Researcher: The target is the terminase small subunit from an unclassified Caudoviricetes virus: MSMRGADRIKQERIRQVDEEGYDDQHDIGHQMQLIEAASVYMTLAVAQINGVSEREIKRAGHPKDAGAWPWGRNQYKPKDLIRNLERSGALIAAAIDAILLEQKKAEAIDELVALPDEAGVEAEDGN

The starting binder is a nanobody, numbered sequentially along its chain: DVQLQASGGGSVQAGGSLRLSCVASQNLSLFHQLGWYRQVPGSQRERVALIFGFLISYAGSVEGRFTISRDNAKNSIYLQMNNLKPEDSAVYYCRAGLLNSYWGQGTQVTVSS

Predicted structure:
């Protein structure tokens, strides 16, 4: 049974965490880099839909040389259309997770600052 | 809705150079796939060069001899053609595409042996 697109993206996201260690703690604060890398794979996918072959892509210049790739050159792994879409989607999912974790940490800090130090605090007044 | 004006074609001896220019009527965003194509009568148009974001790609027959570039301030793309060969003779078209393709008028390139 063929996996659907959402499942394919989920599996690639799991692979990135399990095999490469890119969990939420690694990714926090790097959401721009995750989005930049996702956009590189999306660019390849759009080009491939419009008839650019995998061979042409692999022969083309490396996106790091154009300032588009945020990481080491060997982490860029262009593949066929579906694989490039899976990688792009998984990187976007990682960026969402990083942003959500930052929001949770900010909420926890705000909640800690608002907590009463002792019993007897009056009703909350909007903080 | 994008209008493209291509220019720079002409006649040249084998081994010579030409530079094609294509000016767009509107700003060309990073989402436009920009390219040069060529067509010999009786054949399909073939992609010669593509620029799309970071991606720059060439047909194998022109790699190392042709260079595509863009100038965002002038809404222009260029094709520098060096070491021209008789088989490069064709009508050259520029293209800007996203969902729809917009094409420039062709410019004739003729390379004499």
């Amino acid at each position: 049974m063929s996996m659907r697109g959402a499942d394919r993206i989920k599996q690639e996201r799991i692979r990135q965490v399990d095999e490469e260690g890119y969990d939420d703690q690694h990714d926090i604060g790097h959401q721009m880099q995750l989005i930049e890398a996702a956009s590189v794979y999306m660019t390849l996918a759009v080009a491939q839909i419009n008839g650019v072959s995998e061979r042409e892509i692999k022969r083309a210049g490396h996106p790091k040389d154009a300032g588009a790739w945020p990481w080491g050159r060997n982490q860029y792994k262009p593949k066929d259309l579906i694989r490039n879409l899976e990688r792009s989607g998984a990187l976007i999912a990682a960026a969402i997770d990083a942003i959500l974790l930052e929001q949770k940490k900010a909420e926890a800090i705000d909640e800690l600052v608002a907590l009463p130090d002792e019993a007897g605090v009056e009703a909350e007044d909007g903080n | 809705d994008v209008q493209l004006q291509a220019s720079g074609g002409g006649s040249v001896q084998a081994g010579g150079s030409l530079r094609l220019s294509c000016v767009a009527s509107q700003n060309l965003s990073l989402f436009h796939q920009l390219g040069w194509y060529r067509q010999v009568p009786g054949s399909q148009r073939e992609r010669v060069a593509l620029i799309f974001g970071f991606l720059i790609s060439y047909a194998g027959s022109v790699e190392g001899r042709f260079t595509i570039s863009r100038d965002n301030a002038k809404n222009s793309i260029y094709l520098q053609m060096n070491n021209l060969k008789p088989e490069d003779s064709a009508v050259y078209y520029c293209r800007a595409g996203l969902l729809n393709s917009y094409w420039g008028q062709g410019t004739q390139v003729t390379v004499s042996s």

Modeller: Every structure here, and every gain, loss or lack of change in binding, is computed rather than measured.

Researcher: With the starting nanobody as the template, does Ser57Asn in CDR2 weaken the interaction with the target?

Modeller: Yes, it is predicted to weaken it. The binder's Ser57 only grazes target Glu56, and with asparagine the nanobody has no reliable placement on the target. The larger side chain may fit poorly, but there are no dependable new contacts to confirm that.

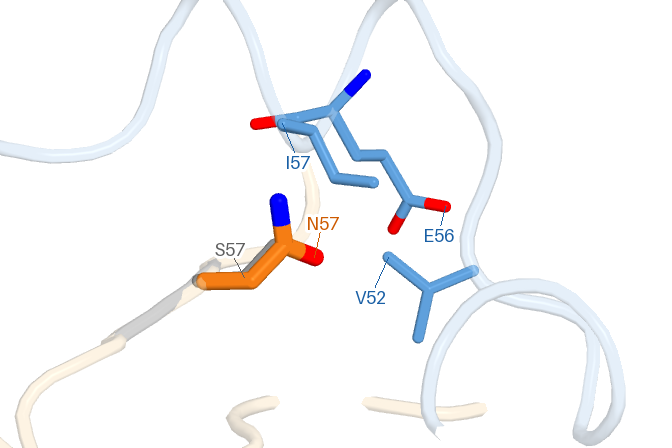
Ser57Asn is laid onto the template's pose, with the old side chain gray, the new one orange, and target Val52, Glu56 and Ile57 blue. Throughout, dashed lines are the polar contacts of just the one model drawn; some don't hold up in repeat predictions, and the text doesn't count them.

Researcher: Briefly: Leu55Phe, also in CDR2, and binding?

Modeller: It impairs predicted binding. The binder's Leu55 lightly touches a mostly nonpolar patch made of target Thr43, Leu44, Ala47 and Ala60. Phenylalanine leaves the binding mode uncertain. It is hydrophobic too, so its bulk or shape is the likelier problem.

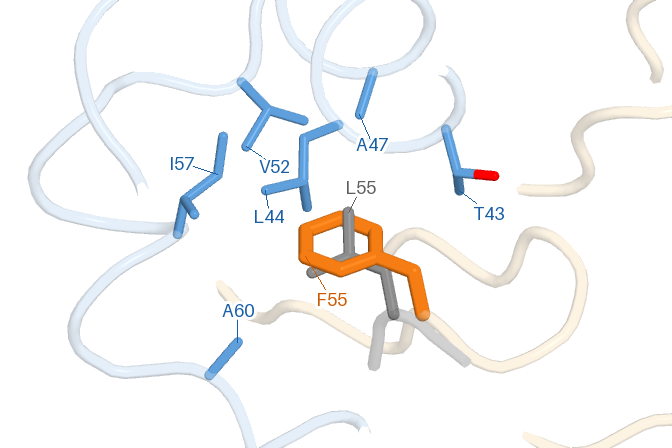
Leu55Phe is shown with target Thr43, Leu44, Ala47 and Ala60.

Researcher: True or false: relative to the template, Ser57His would favor binding.

Modeller: False; it is expected to disfavor binding. Serine's slight contact with target Glu56 again gives way to a complex that cannot be modelled with confidence. Histidine, like asparagine, can form hydrogen bonds, which suggests that polarity alone cannot replace the small serine.

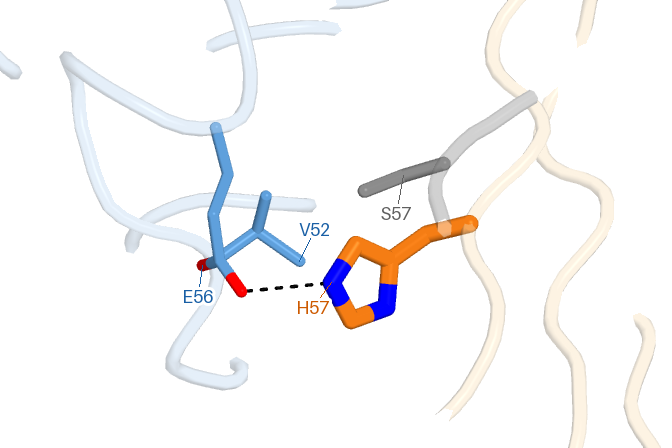
Ser57His is shown beside target Val52 and Glu56.

Researcher: Does Gln33Leu in CDR1 weaken the interaction?

Modeller: No, the modelled interaction tightens, and this design becomes the template. Both glutamine and leucine rest against target Asn50. Elsewhere, binder Arg95 gains a hydrogen bond to that asparagine, while binder Glu63 loses its salt bridge with target Arg59. Leucine may preserve the packing while leaving the asparagine's amide available to Arg95.

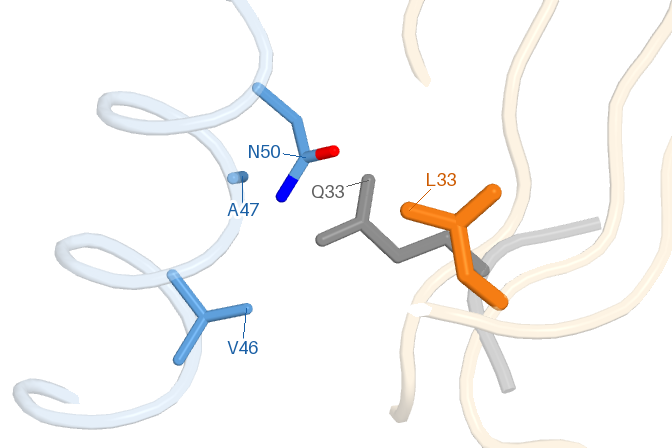
Gln33Leu is shown with target Val46, Ala47 and Asn50.

Researcher: Briefly: Leu33Asp and binding?

Modeller: It greatly impairs predicted binding. Aspartate replaces leucine's packing with a hydrogen bond to target Asn50, and binder Arg95 loses its own bond to that residue. Binder Glu63 regains the salt bridge with target Arg59, but this does not compensate. Partly burying a negative charge probably costs more than the new hydrogen bond returns.

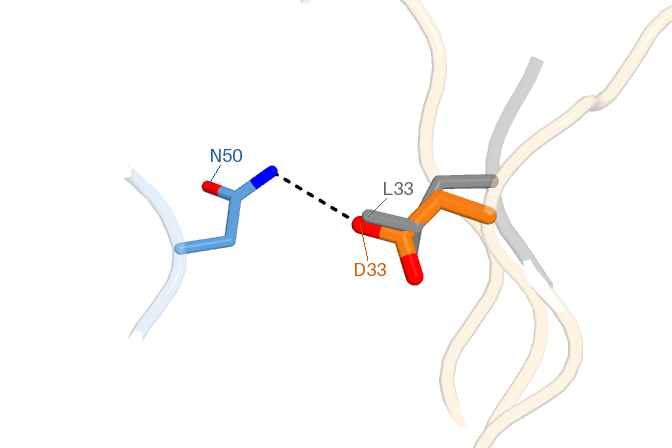
Leu33Asp is shown next to target Asn50.

Researcher: True or false: Arg95Thr in CDR3 would favor binding over the template.

Modeller: False; computed binding is weaker. Arginine hydrogen-bonds to target Asn50, whereas threonine, probably too short to reach, makes no lasting contact. Binder Leu99 now settles against target Ile49, apparently without making up the difference.

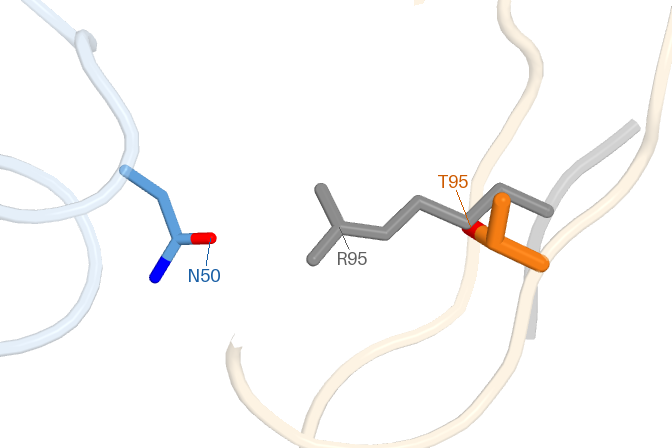
Arg95Thr is shown with target Asn50.

Researcher: Does Phe54Arg in CDR2 weaken the interaction?

Modeller: Yes, the predicted interaction is much weaker. The binder's Phe54 lies across target Val40, Thr43, Leu44, Pro63 and Ala68, and with arginine no trustworthy arrangement emerges. This largely hydrophobic surface seems to suit an aromatic ring and offers little to a charged group.

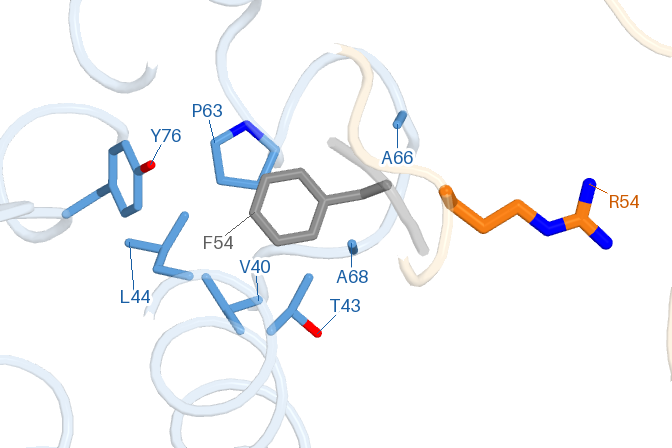
Phe54Arg is laid onto the template's pose among target Val40, Thr43, Leu44, Pro63 and Ala68.

Researcher: Briefly: Leu55Tyr and binding?

Modeller: It severely impairs modelled binding. In this template, binder Leu55 skims target Thr43, Leu44, Ala47, Val52, Ile57 and Ala60. With tyrosine, the nanobody's position is unresolved. A ring may again be awkward here, and this one adds a hydroxyl in mostly nonpolar surroundings.

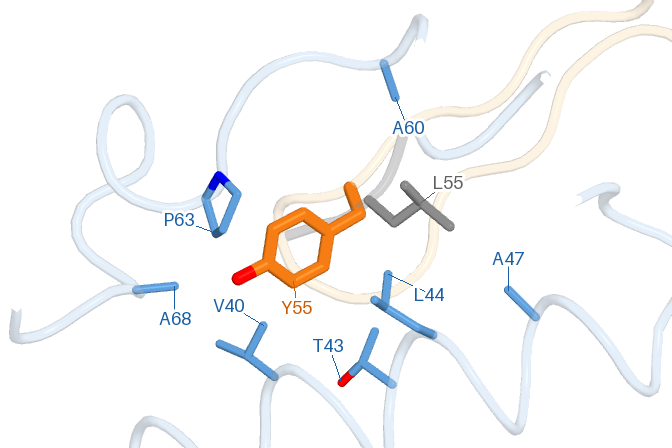
Leu55Tyr is laid onto the template's pose near target Thr43, Leu44, Ala47 and Ala60.

Researcher: True or false: relative to the template, Ser57Lys would favor binding.

Modeller: False; it is predicted to disfavor binding strongly. The binder's Ser57 now just brushes target Val52, and the lysine design has no dependable docking geometry. Target Glu56 might look like a salt-bridge partner, but a long, charged side chain appears hard to accommodate here.

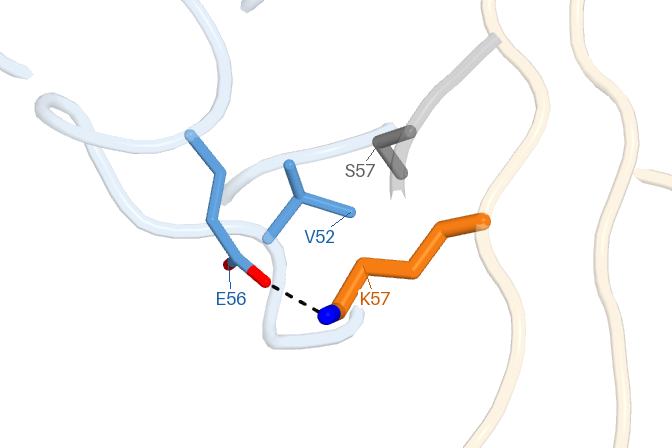
Ser57Lys is shown beside target Val52 and Glu56.

Researcher: Does Leu55Ile weaken the interaction?

Modeller: Yes, the computed interaction weakens sharply. Where leucine makes only light contacts, isoleucine presses against target Thr43 and Leu44. Binder Phe54 loses its contact with target Ala68, and binder Glu63 again pairs with target Arg59. Branching closer to the backbone may disturb the loop, though these contacts do not explain so large a loss.

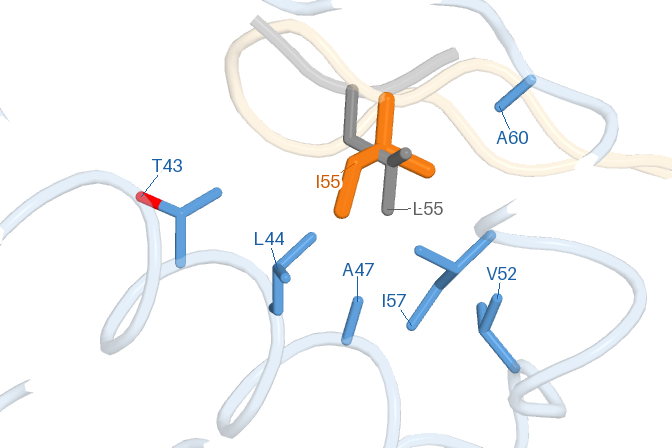
Leu55Ile is shown with target Thr43, Leu44, Ala47 and Ala60.

Researcher: Briefly: Leu98Phe in CDR3 and binding?

Modeller: Essentially no predicted effect, so the template keeps leucine. Binder Leu98 sits against target Val46, while phenylalanine makes no consistent contact. That packing therefore seems to contribute little.

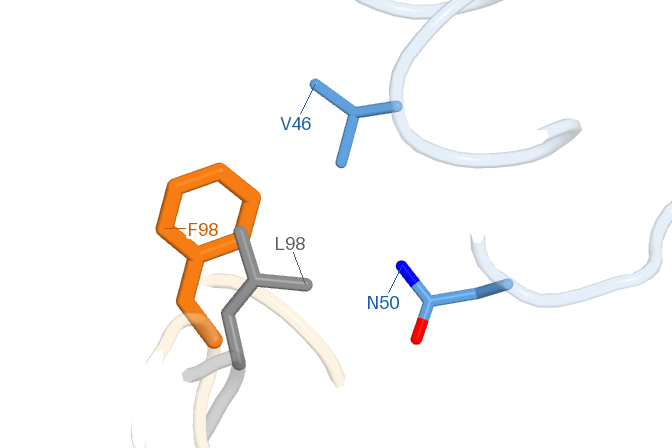
Leu98Phe is shown with target Val46 and Asn50.

Researcher: True or false: Phe52Val in the binder's CDR2 would favor binding over the template.

Modeller: True, according to the prediction, and this design becomes the template. Valine keeps phenylalanine's contacts with target Thr43 and Val46 and adds target Ala47, while binder Leu55 now nestles against target Leu44. The smaller hydrophobic side chain may let the loop sit closer to the helix.

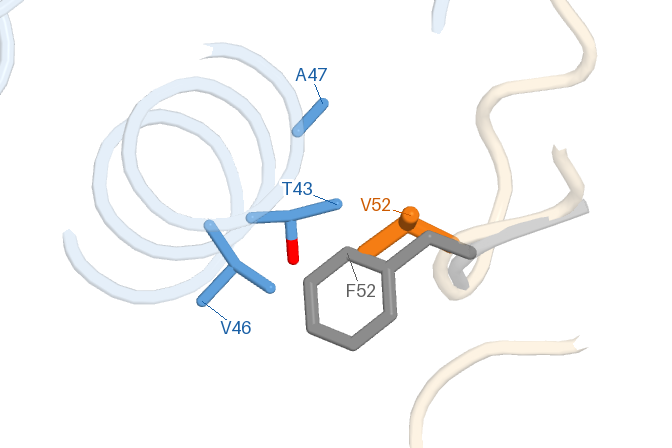
Phe52Val is shown with target Thr43, Val46 and Ala47.

Researcher: Does His32Phe in CDR1 weaken the interaction?

Modeller: No, the predicted interaction tightens, and the substitution joins the template. Histidine hardly reaches target Val46, whereas phenylalanine lies against both Thr43 and Val46 of the target. A nonpolar ring probably covers their methyl groups better than the polar imidazole does.

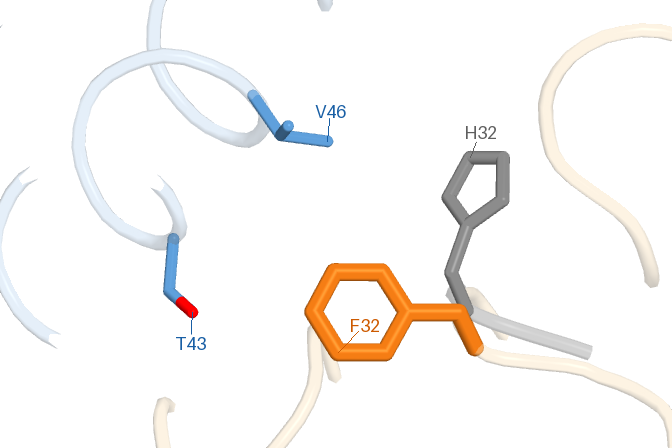
His32Phe is shown beside target Thr43 and Val46.

Researcher: Briefly: Leu33Gln and binding?

Modeller: It impairs computed binding. Leucine leans on target Asn50, while glutamine hydrogen-bonds to it and also contacts target Val46. Leucine is thus preferred to glutamine in two different backgrounds. As with aspartate, stripping water from a polar side chain may cost more than its hydrogen bond repays.

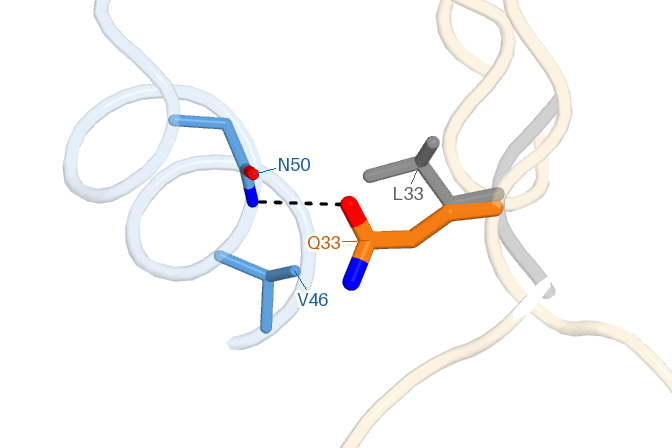
Leu33Gln is shown with target Val46 and Asn50.

Researcher: True or false: relative to the template, Ser57Phe would favor binding.

Modeller: False; it is expected to disfavor binding. Serine now rests on target Val52, and phenylalanine extends that contact to target Leu44, Ala47, Ile57 and Ala60. Its neighbors change too: binder Leu55 gains target Thr43 and Pro63, while binder Phe54 loses that proline. The ring may displace the loop, which fits the loss seen with every larger residue tried here.

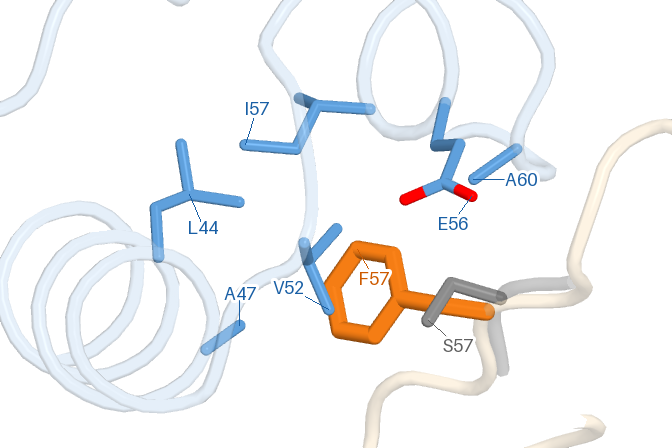
Ser57Phe is shown among target Leu44, Ala47, Val52, Ile57 and Ala60.

Researcher: Does Leu55Asp weaken the interaction?

Modeller: Yes, the modelled interaction is far weaker. Binder Leu55 fits against target Leu44, and with aspartate no convincing complex is found. A carboxylate is probably a poor match for this nonpolar patch. Together with the aromatic and isoleucine designs, this suggests that both hydrophobicity and shape matter here.

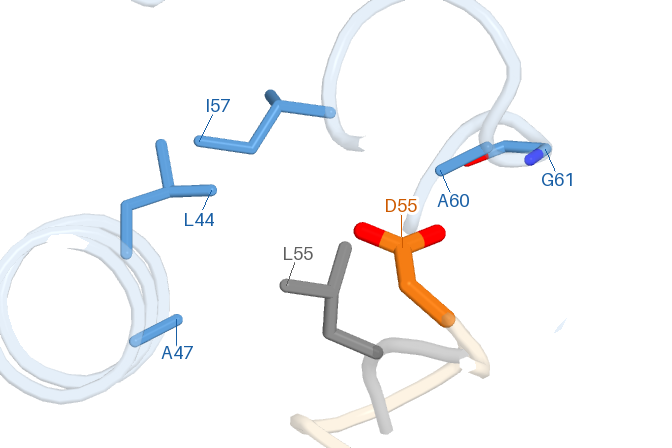
Leu55Asp is shown with target Leu44, Ala47, Ile57 and Ala60.

Researcher: Which design is best overall?

Modeller: The one carrying His32Phe, Gln33Leu and Phe52Val. It is predicted to bind far better than the starting nanobody, and its interface is modelled with confidence. Its sequence is: DVQLQASGGGSVQAGGSLRLSCVASQNLSLFFLLGWYRQVPGSQRERVALIVGFLISYAGSVEGRFTISRDNAKNSIYLQMNNLKPEDSAVYYCRAGLLNSYWGQGTQVTVSS

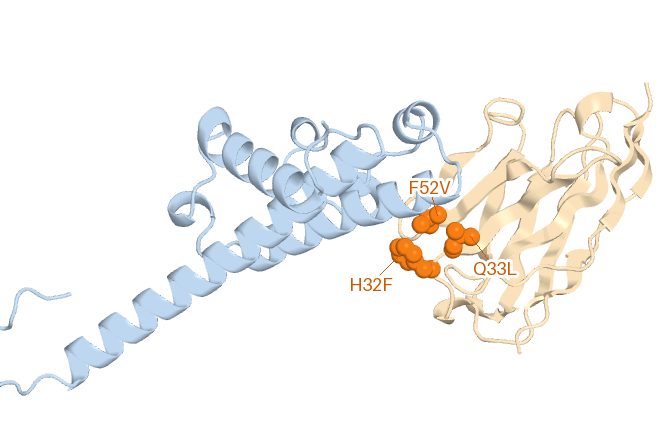
The whole final complex is shown with the target pale blue, the binder pale orange, and the side chains changed by His32Phe, Gln33Leu and Phe52Val as orange spheres.

Researcher: What does this target want from a binder?

Modeller: The predictions favor hydrophobic side chains of well-matched size along the target helix that carries Val40 through Asn50. In the binder, that means an aromatic Phe32 and a compact Val52 over target Thr43 and Val46, Phe54 across target Val40, Thr43, Pro63 and Ala68, and Leu55 against target Leu44. Binder position 57 does best as a small serine beside target Val52, while position 98 tolerates leucine or phenylalanine.

At target Asn50, they favor nonpolar packing from binder Leu33 and a hydrogen bond from the long side chain of binder Arg95. The binder's framework Arg47 also hydrogen-bonds to the backbone of target Gly51, contacts target Val52 and forms a salt bridge with target Glu56, though no substitution tests its importance.

They disfavor the charges tried at binder positions 33, 54, 55 and 57, a polar residue at 33, rings or isoleucine at 55, larger side chains at 57, and shortening Arg95 to threonine. Extra contacts alone are a poor guide: the predictions favor adding nonpolar contact with the helix while preserving the fit of CDR2.